# Reshaping a minibinder against a Gilliamella antitoxin

The binder covers two helical stretches of a Gilliamella antitoxin and the loop between them, a surface where hydrophobic side chains lie among charged ones. All structures and outcomes here are computed, not measured.

The target sequence: MNLSGQVKSITYLKNNTGEVMSKLAEDRQPLVITQNGEATAVLLEVSEYDRQMNTIAMLKRLVISGQQRQKGQSRSVDEVLDEILSKDNES

The starting minibinder, 71 residues long: GPDGYPPYEAIDEETGISFPLPVNEDYSPEARDLLRQFRDSRRANKGDKAKQKELGAEFFKNFLKLKNIDL

The predicted pose of the binder on its target:
């Protein structure tokens, strides 16, 4: 998180809401909101939030995948693809 | 799975490459199209290790792009 220009008070947000929302959409950088000098919230453009959540989920899957391989708990990719695609016939 | 998570370690036995593909995920129609193309391409190139590596890399790139993931 870059600290310069990325920390604003709740009062600043209240007085500059439209500008803050436009900037979030444009640069997709997180904005830390303070109240009484304490950081209390982070504003993040919604598609960037989704991207971060999807990335975290994929990283978790990669860690688990490696642990499964070490334990010999892997499956053939062809078998997995067949199982996933067998659901194409579900209503 | 034994770790409390669905089993999703999928390994290409020819190349040793792993794919994290949960079988219980509700894949979008677009994701299913990519998976189907990948399966069909793998079948068409069985025994060609270099081609299987190429197909796997291309699939993974397109799959991450579809899921809006930046690795």
């Amino acid at each position: 998180m870059n600290l310069s220009g990325q920390v604003k008070s709740i009062t600043y947000l209240k007085n500059n809401t439209g500008e803050v929302m436009s900037k979030l959409a444009e640069d997709r950088q997180p904005l830390v909101i303070t109240q009484n000098g304490e950081a209390t919230a982070v504003l993040l453009e919604v598609s960037e939030y989704d991207r971060q959540m999807n990335t975290i989920a994929m990283l978790k899957r990669l860690v688990i995948s490696g642990q499964q391989r070490q334990k010999g708990q892997s499956r053939s990719v062809d078998e997995v693809l067949d199982e996933i695609l067998s659901k194409d016939n579900e209503s | 799975g034994p770790d409390g998570y669905p089993p999703y370690e999928a390994i290409d036995e020819e190349t040793g490459i792993s794919f994290p593909l949960p079988v219980n995920e509700d894949y979008s129609p677009e994701a299913r199209d990519l998976l189907r193309q990948f399966r069909d391409s793998r079948r068409a190139n069985k025994g060609d290790k270099a081609k299987q590596k190429e197909l796997g890399a291309e699939f993974f790139k397109n799959f991450l792009k579809l899921k809006n993931i930046d690795l």

Each mutant is built on and compared with the template, the best design so far. Replacements are always in the binder.

## 1. P7I

Pro7, in an early binder loop, only grazes the target's Gln68. Does P7I carry a predicted binding penalty?

No, it brings a bonus, and this mutant becomes the template. Ile7 rests against the target's Gln73, Ser74 and Arg75. Its branched side chain probably reaches surface that the compact proline ring cannot.

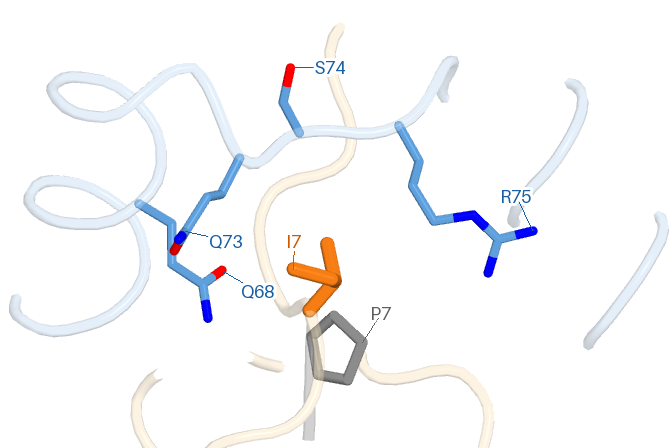
P7I, with the old side chain in gray, the new one in orange, and the target's Gln68, Gln73, Ser74 and Arg75 in blue. In every panel, a dashed line is a polar contact in that particular model; a bond that most other predictions lack is treated as absent in the text.

## 2. P22A

Loop residue Pro22 leans on the target's Arg61. In short, what is the expected effect of P22A?

It is expected to enhance binding, and it joins the template. Ala22 hardly reaches the target, but the binder's Pro20 and Asp70 gain contacts with the target's Met58 and Thr55. Removing the rigid ring may let the binder settle differently, though the contacts offer no clear explanation.

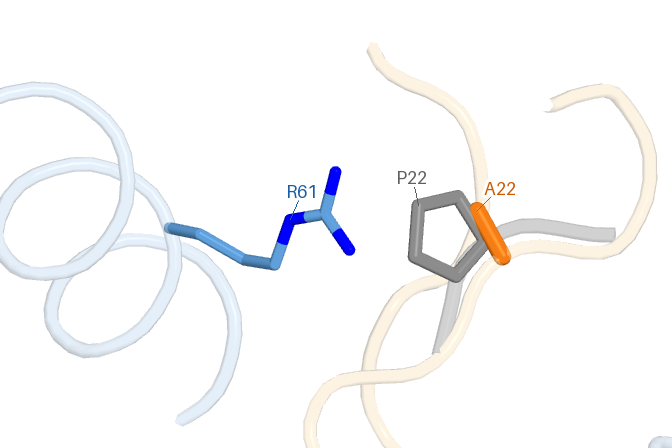
P22A beside the target's Arg61.

## 3. A31M and I69V

Ala31, in the binder's first helix, has no lasting target contact, while Ile69, in its tail, lies against the target's Asn54, Thr55 and Met58. Would these replacements make binding worse or better?

Better, the prediction says, and both are carried forward. Met31 stays clear of the target, Val69 keeps the same partners, and the binder's Phe63 now meets the target's Met58. The fit may be snugger, but neither replacement can be credited alone.

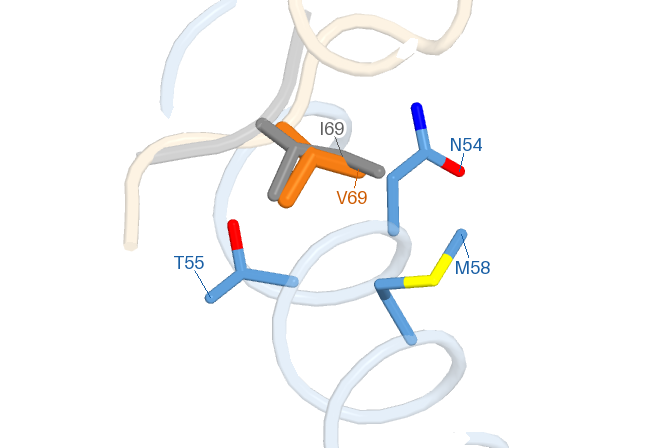
I69V with the target's Asn54, Thr55 and Met58.

## 4. I11V and Q52L

Ile11, in the first strand, touches the target's Arg69 and forms backbone hydrogen bonds with its Arg75 and Val77. Gln52, in the second helix, has no regular partner on the target. Is predicted binding tightened or loosened?

Seemingly neither, so the template stays. Val11 preserves those contacts, as might be expected of another strand-friendly residue, and Leu52 adds none.

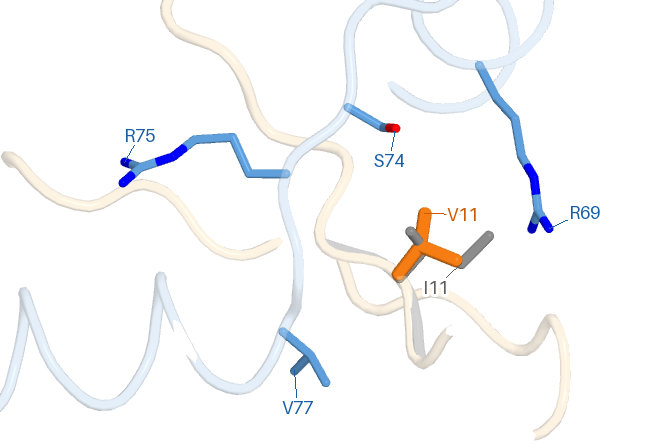
I11V with the target's Arg69, Ser74, Arg75 and Val77.

## 5. R32Q

Arg32, in the first helix, hydrogen-bonds to the backbone of the target's Ile84 and forms a salt bridge with its Asp88. Is the modelled binding weaker or stronger with R32Q?

Neither, and the template stands. Gln32 merely rests on Asp88, and the binder's Arg36 also loses its bridge to that residue. These charge pairs apparently contribute little, perhaps because water competes for them.

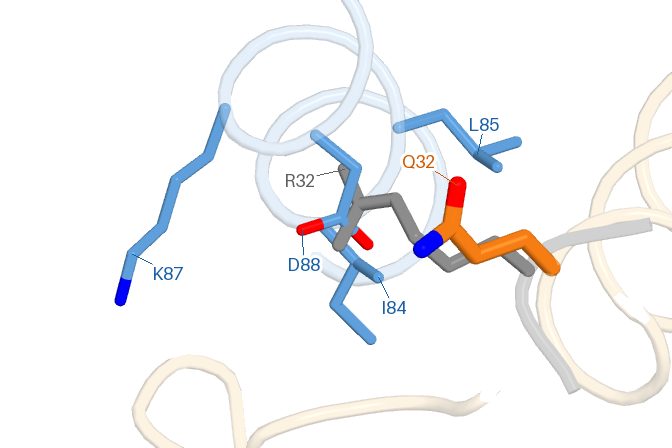
R32Q with the target's Ile84, Leu85, Lys87 and Asp88.

## 6. R32K

The template still has Arg32 bonded to the target's Ile84 and Asp88. Is R32K likely to make the binder stickier?

No, predicted binding is about unchanged, and arginine stays. Lys32 keeps the salt bridge but loses the hydrogen bond to the backbone, which again looks dispensable.

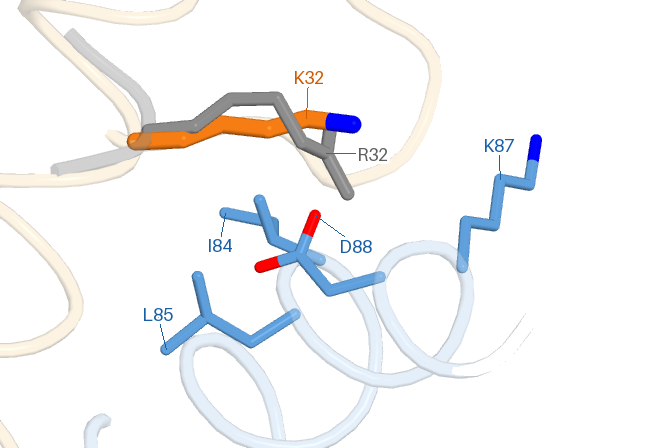
R32K with the target's Ile84, Leu85, Lys87 and Asp88.

## 7. A22S and L64Q

Ala22 just brushes the target's Arg61 and Ile84, and Leu64, in the second helix, presses on its Met58. Is there a predicted penalty from this pair?

Yes, and the mutant is dropped. Ser22 is as marginal a contact as alanine, but Gln64 lets go of Met58, as does the binder's Val69. Lost hydrophobic packing is a plausible cause, although the serine may share the blame.

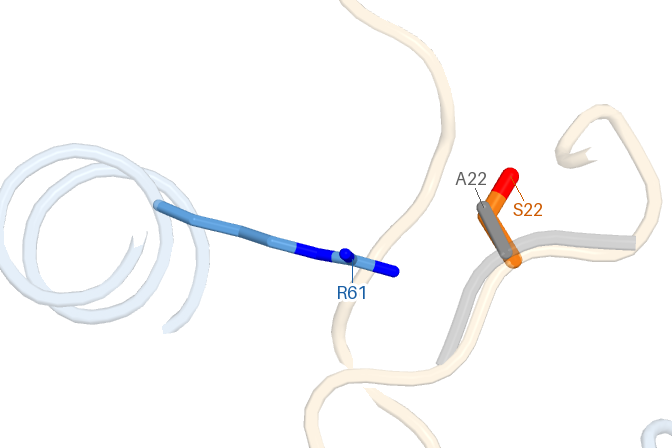
A22S beside the target's Arg61.

## 8. D12E and L35E

Asp12, in the first strand, scarcely meets the target's Val77, while Leu35, in the first helix, sits against its Leu81. What effect should we expect?

The pair is expected to diminish binding greatly and is discarded. No reliable bound arrangement emerges, so there are no new contacts to read. A charge forced against the target's leucine could be costly, but the two replacements cannot be separated.

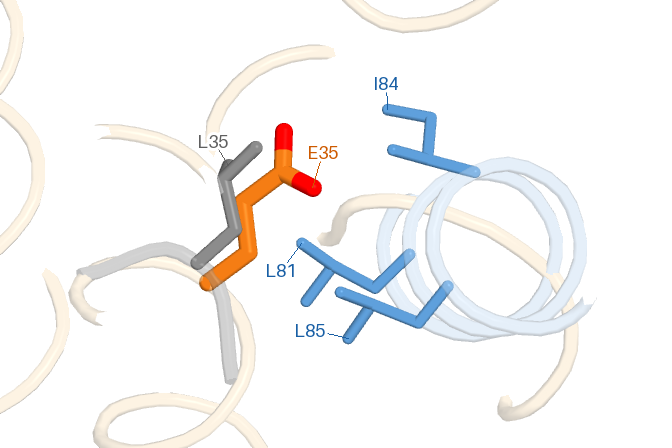
L35E, laid onto the earlier design's pose, with the target's Leu81, Ile84 and Leu85.

## 9. E9D and R36I

Glu9, in the first strand, hydrogen-bonds with the target's Ser65, Gln68 and Arg75, touches its Ser74 and forms a salt bridge with its Arg69. Arg36, in the first helix, contacts the target's Leu85 and Asp88. Would this mutant bind worse or better?

Neither, by prediction, and the template is unchanged. Asp9 keeps the network and adds a hydrogen bond to Ser74. Ile36 gives up the Asp88 salt bridge but still covers Leu85, which may be the more useful contact.

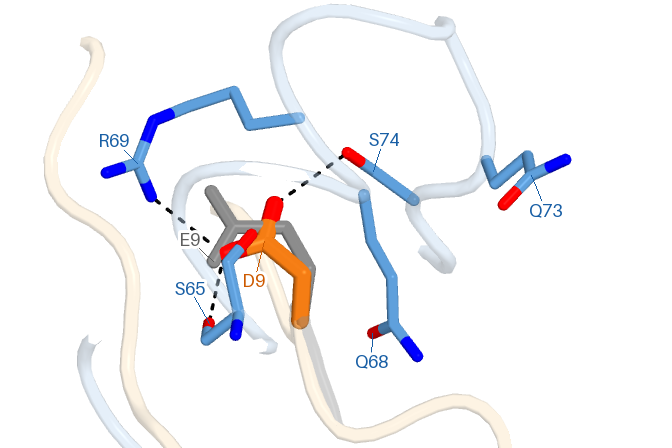
E9D with the target's Ser65, Gln68, Arg69, Gln73 and Ser74.

## 10. Y27L and R42H

Loop residue Tyr27 lies on the target's Ile84. Arg42, in the first helix, touches the target's Val77 and pairs with its Asp78. Do these replacements tighten or loosen the modelled grip?

Neither, by the look of it, so they are left behind. Leu27 still covers Ile84, and His42 keeps Val77 while hydrogen-bonding to Asp78. Each seems an adequate stand-in.

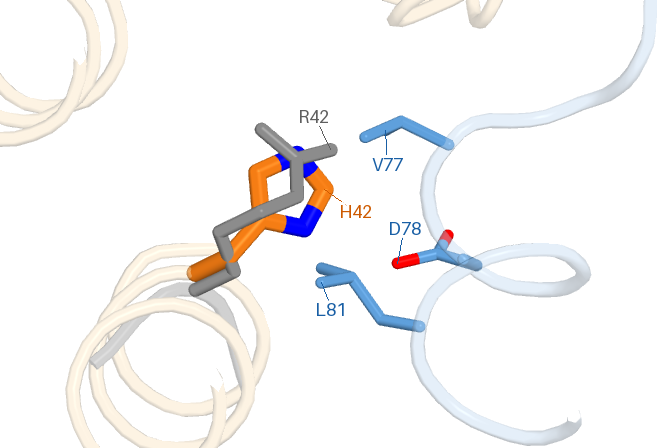
R42H with the target's Val77, Asp78 and Leu81.

## 11. V69M

Val69 nestles against the target's Asn54, Thr55 and Met58. Is predicted binding weaker or stronger with V69M?

Weaker, so valine stays. Met69 loses Thr55, while the binder's Leu64 and Asn68 lose contacts with the target's Met58 and Asp50. The site probably suits a compact, branched side chain better than a long, flexible one.

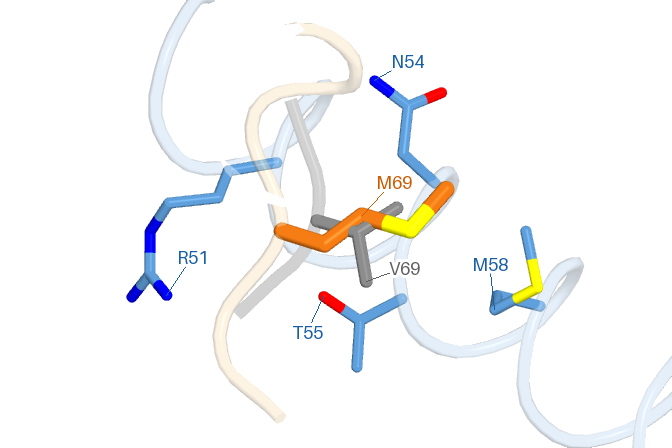
V69M with the target's Arg51, Asn54, Thr55 and Met58.

## 12. L21A and R39P

Loop residue Leu21 contacts the target's Val80, and Arg39, in the first helix, stretches across its Leu81 and Leu85. Is this mutant likely to be stickier?

No, it is predicted to be far less sticky and is set aside. Ala21 hardly reaches Val80, Pro39 keeps only Leu81, and the binder's Phe38, Arg42 and Arg43 each lose a contact. Proline may distort the helix and alanine may leave a gap, but their shares are unknown.

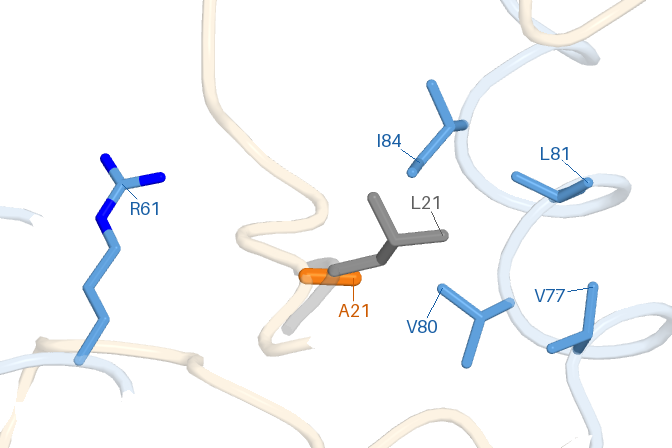
L21A with the target's Arg61, Val77, Val80, Leu81 and Ile84.

## 13. L71S

Leu71, the binder's last residue, rests on the target's Leu59. Does L71S cost any predicted binding?

It does, and leucine is retained. Ser71 makes no lasting contact. A small polar side chain presumably cannot replace the packing between two leucines, even at the chain's end.

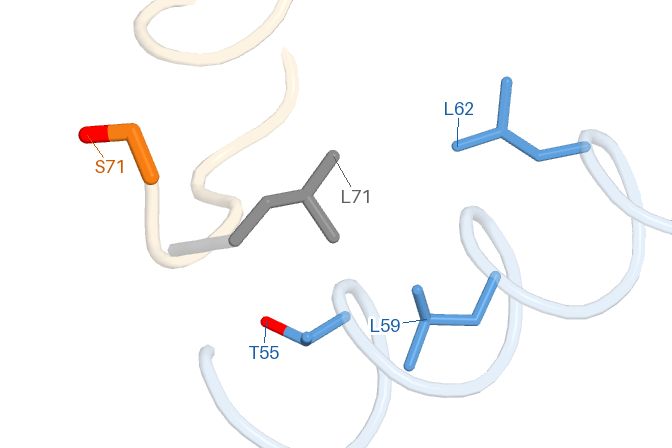
L71S with the target's Thr55, Leu59 and Leu62.

## 14. R39V

Arg39 spans the target's Leu81 and Leu85. What is R39V expected to do to binding?

It is expected to have little effect, and the template holds. Val39 touches both leucines, suggesting that arginine serves here through its hydrocarbon stem rather than its charge. Proline, in the earlier pair, reached only one.

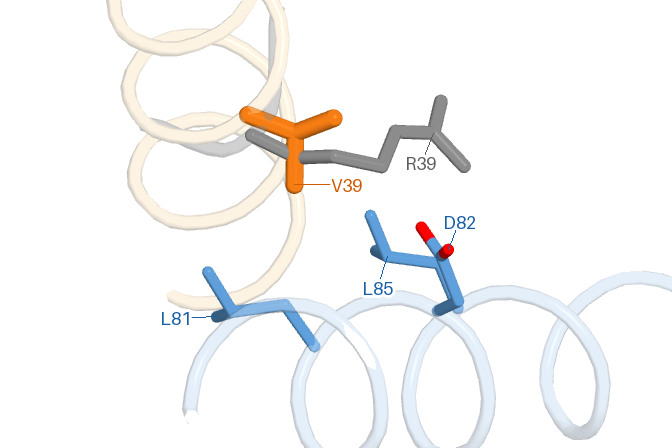
R39V with the target's Leu81, Asp82 and Leu85.

## 15. E9D

Glu9 ties into the target's Ser65, Gln68, Arg69, Ser74 and Arg75. Would E9D on its own make binding worse or better?

Neither is predicted, so glutamate stays. Asp9 again keeps the network and adds a hydrogen bond to Ser74. Either acid seems to fit, which also suggests that R36I made little difference in the earlier pair.

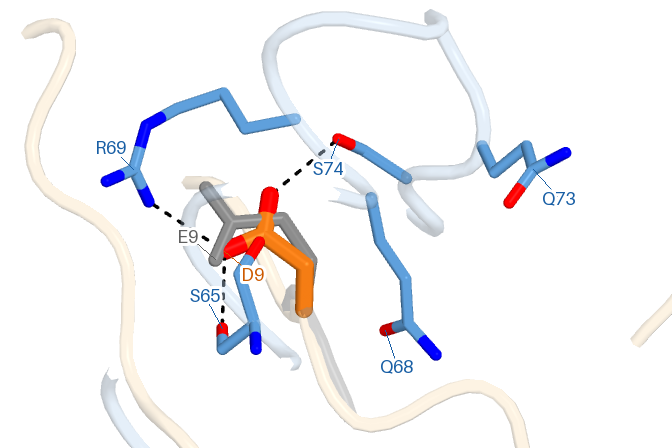
E9D with the target's Ser65, Gln68, Arg69, Gln73 and Ser74.

## 16. R32Y

Arg32 holds the target's Ile84 backbone and Asp88 through polar bonds. With R32Y, is computed binding tightened or loosened?

Seemingly neither, and the replacement is not kept. Tyr32 lies against both residues without those bonds. With glutamine and lysine also tolerated, this position appears undemanding.

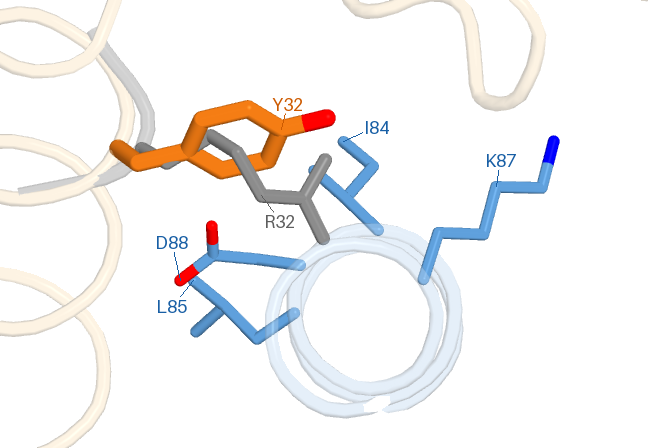
R32Y with the target's Ile84, Leu85, Lys87 and Asp88.

## What this target wants

The best design is the third mutant, carrying P7I, P22A, A31M and I69V. It is predicted to bind far better than the start, with a confidently modelled interface.

Its sequence: GPDGYPIYEAIDEETGISFPLAVNEDYSPEMRDLLRQFRDSRRANKGDKAKQKELGAEFFKNFLKLKNVDL

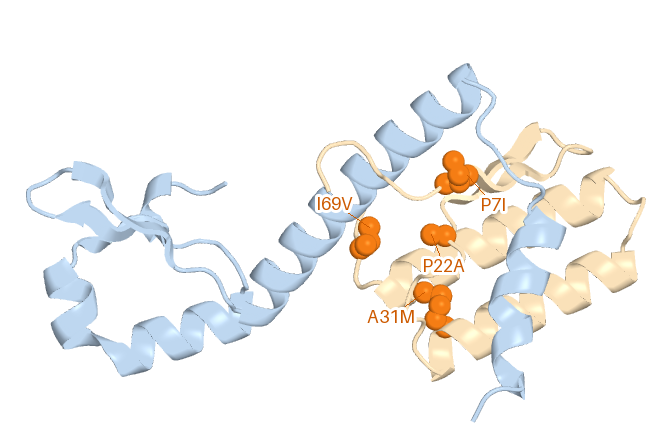
The final complex, with the target in pale blue, the binder in pale orange, and side chains that differ from the start as orange spheres.

Along the target's loop, the predictions favor isoleucine over proline at binder position 7, followed by a strand whose backbone pairs with the target's Arg75 and Val77. Either acid serves at binder position 9, and isoleucine or valine at 11. In the loop after the strands, alanine is preferred to proline at 22.

They also favor hydrophobic cover on both target helices. On the target's Met58 and Leu59 patch, that means a compact, branched residue at binder position 69, leucine at 71 and probably leucine at 64. On the other helix, the binder's Leu21, Leu35 and the nonpolar part of residue 39 cover the target's Val80, Leu81 and Leu85, though the evidence for both leucines comes from paired replacements. The salt bridges from binder positions 32, 36 and 42 look negotiable.

The predictions argue against methionine at 69 and serine at 71 and, less certainly, against polar or shrunken side chains on the other hydrophobic contacts and proline within the binder's first helix.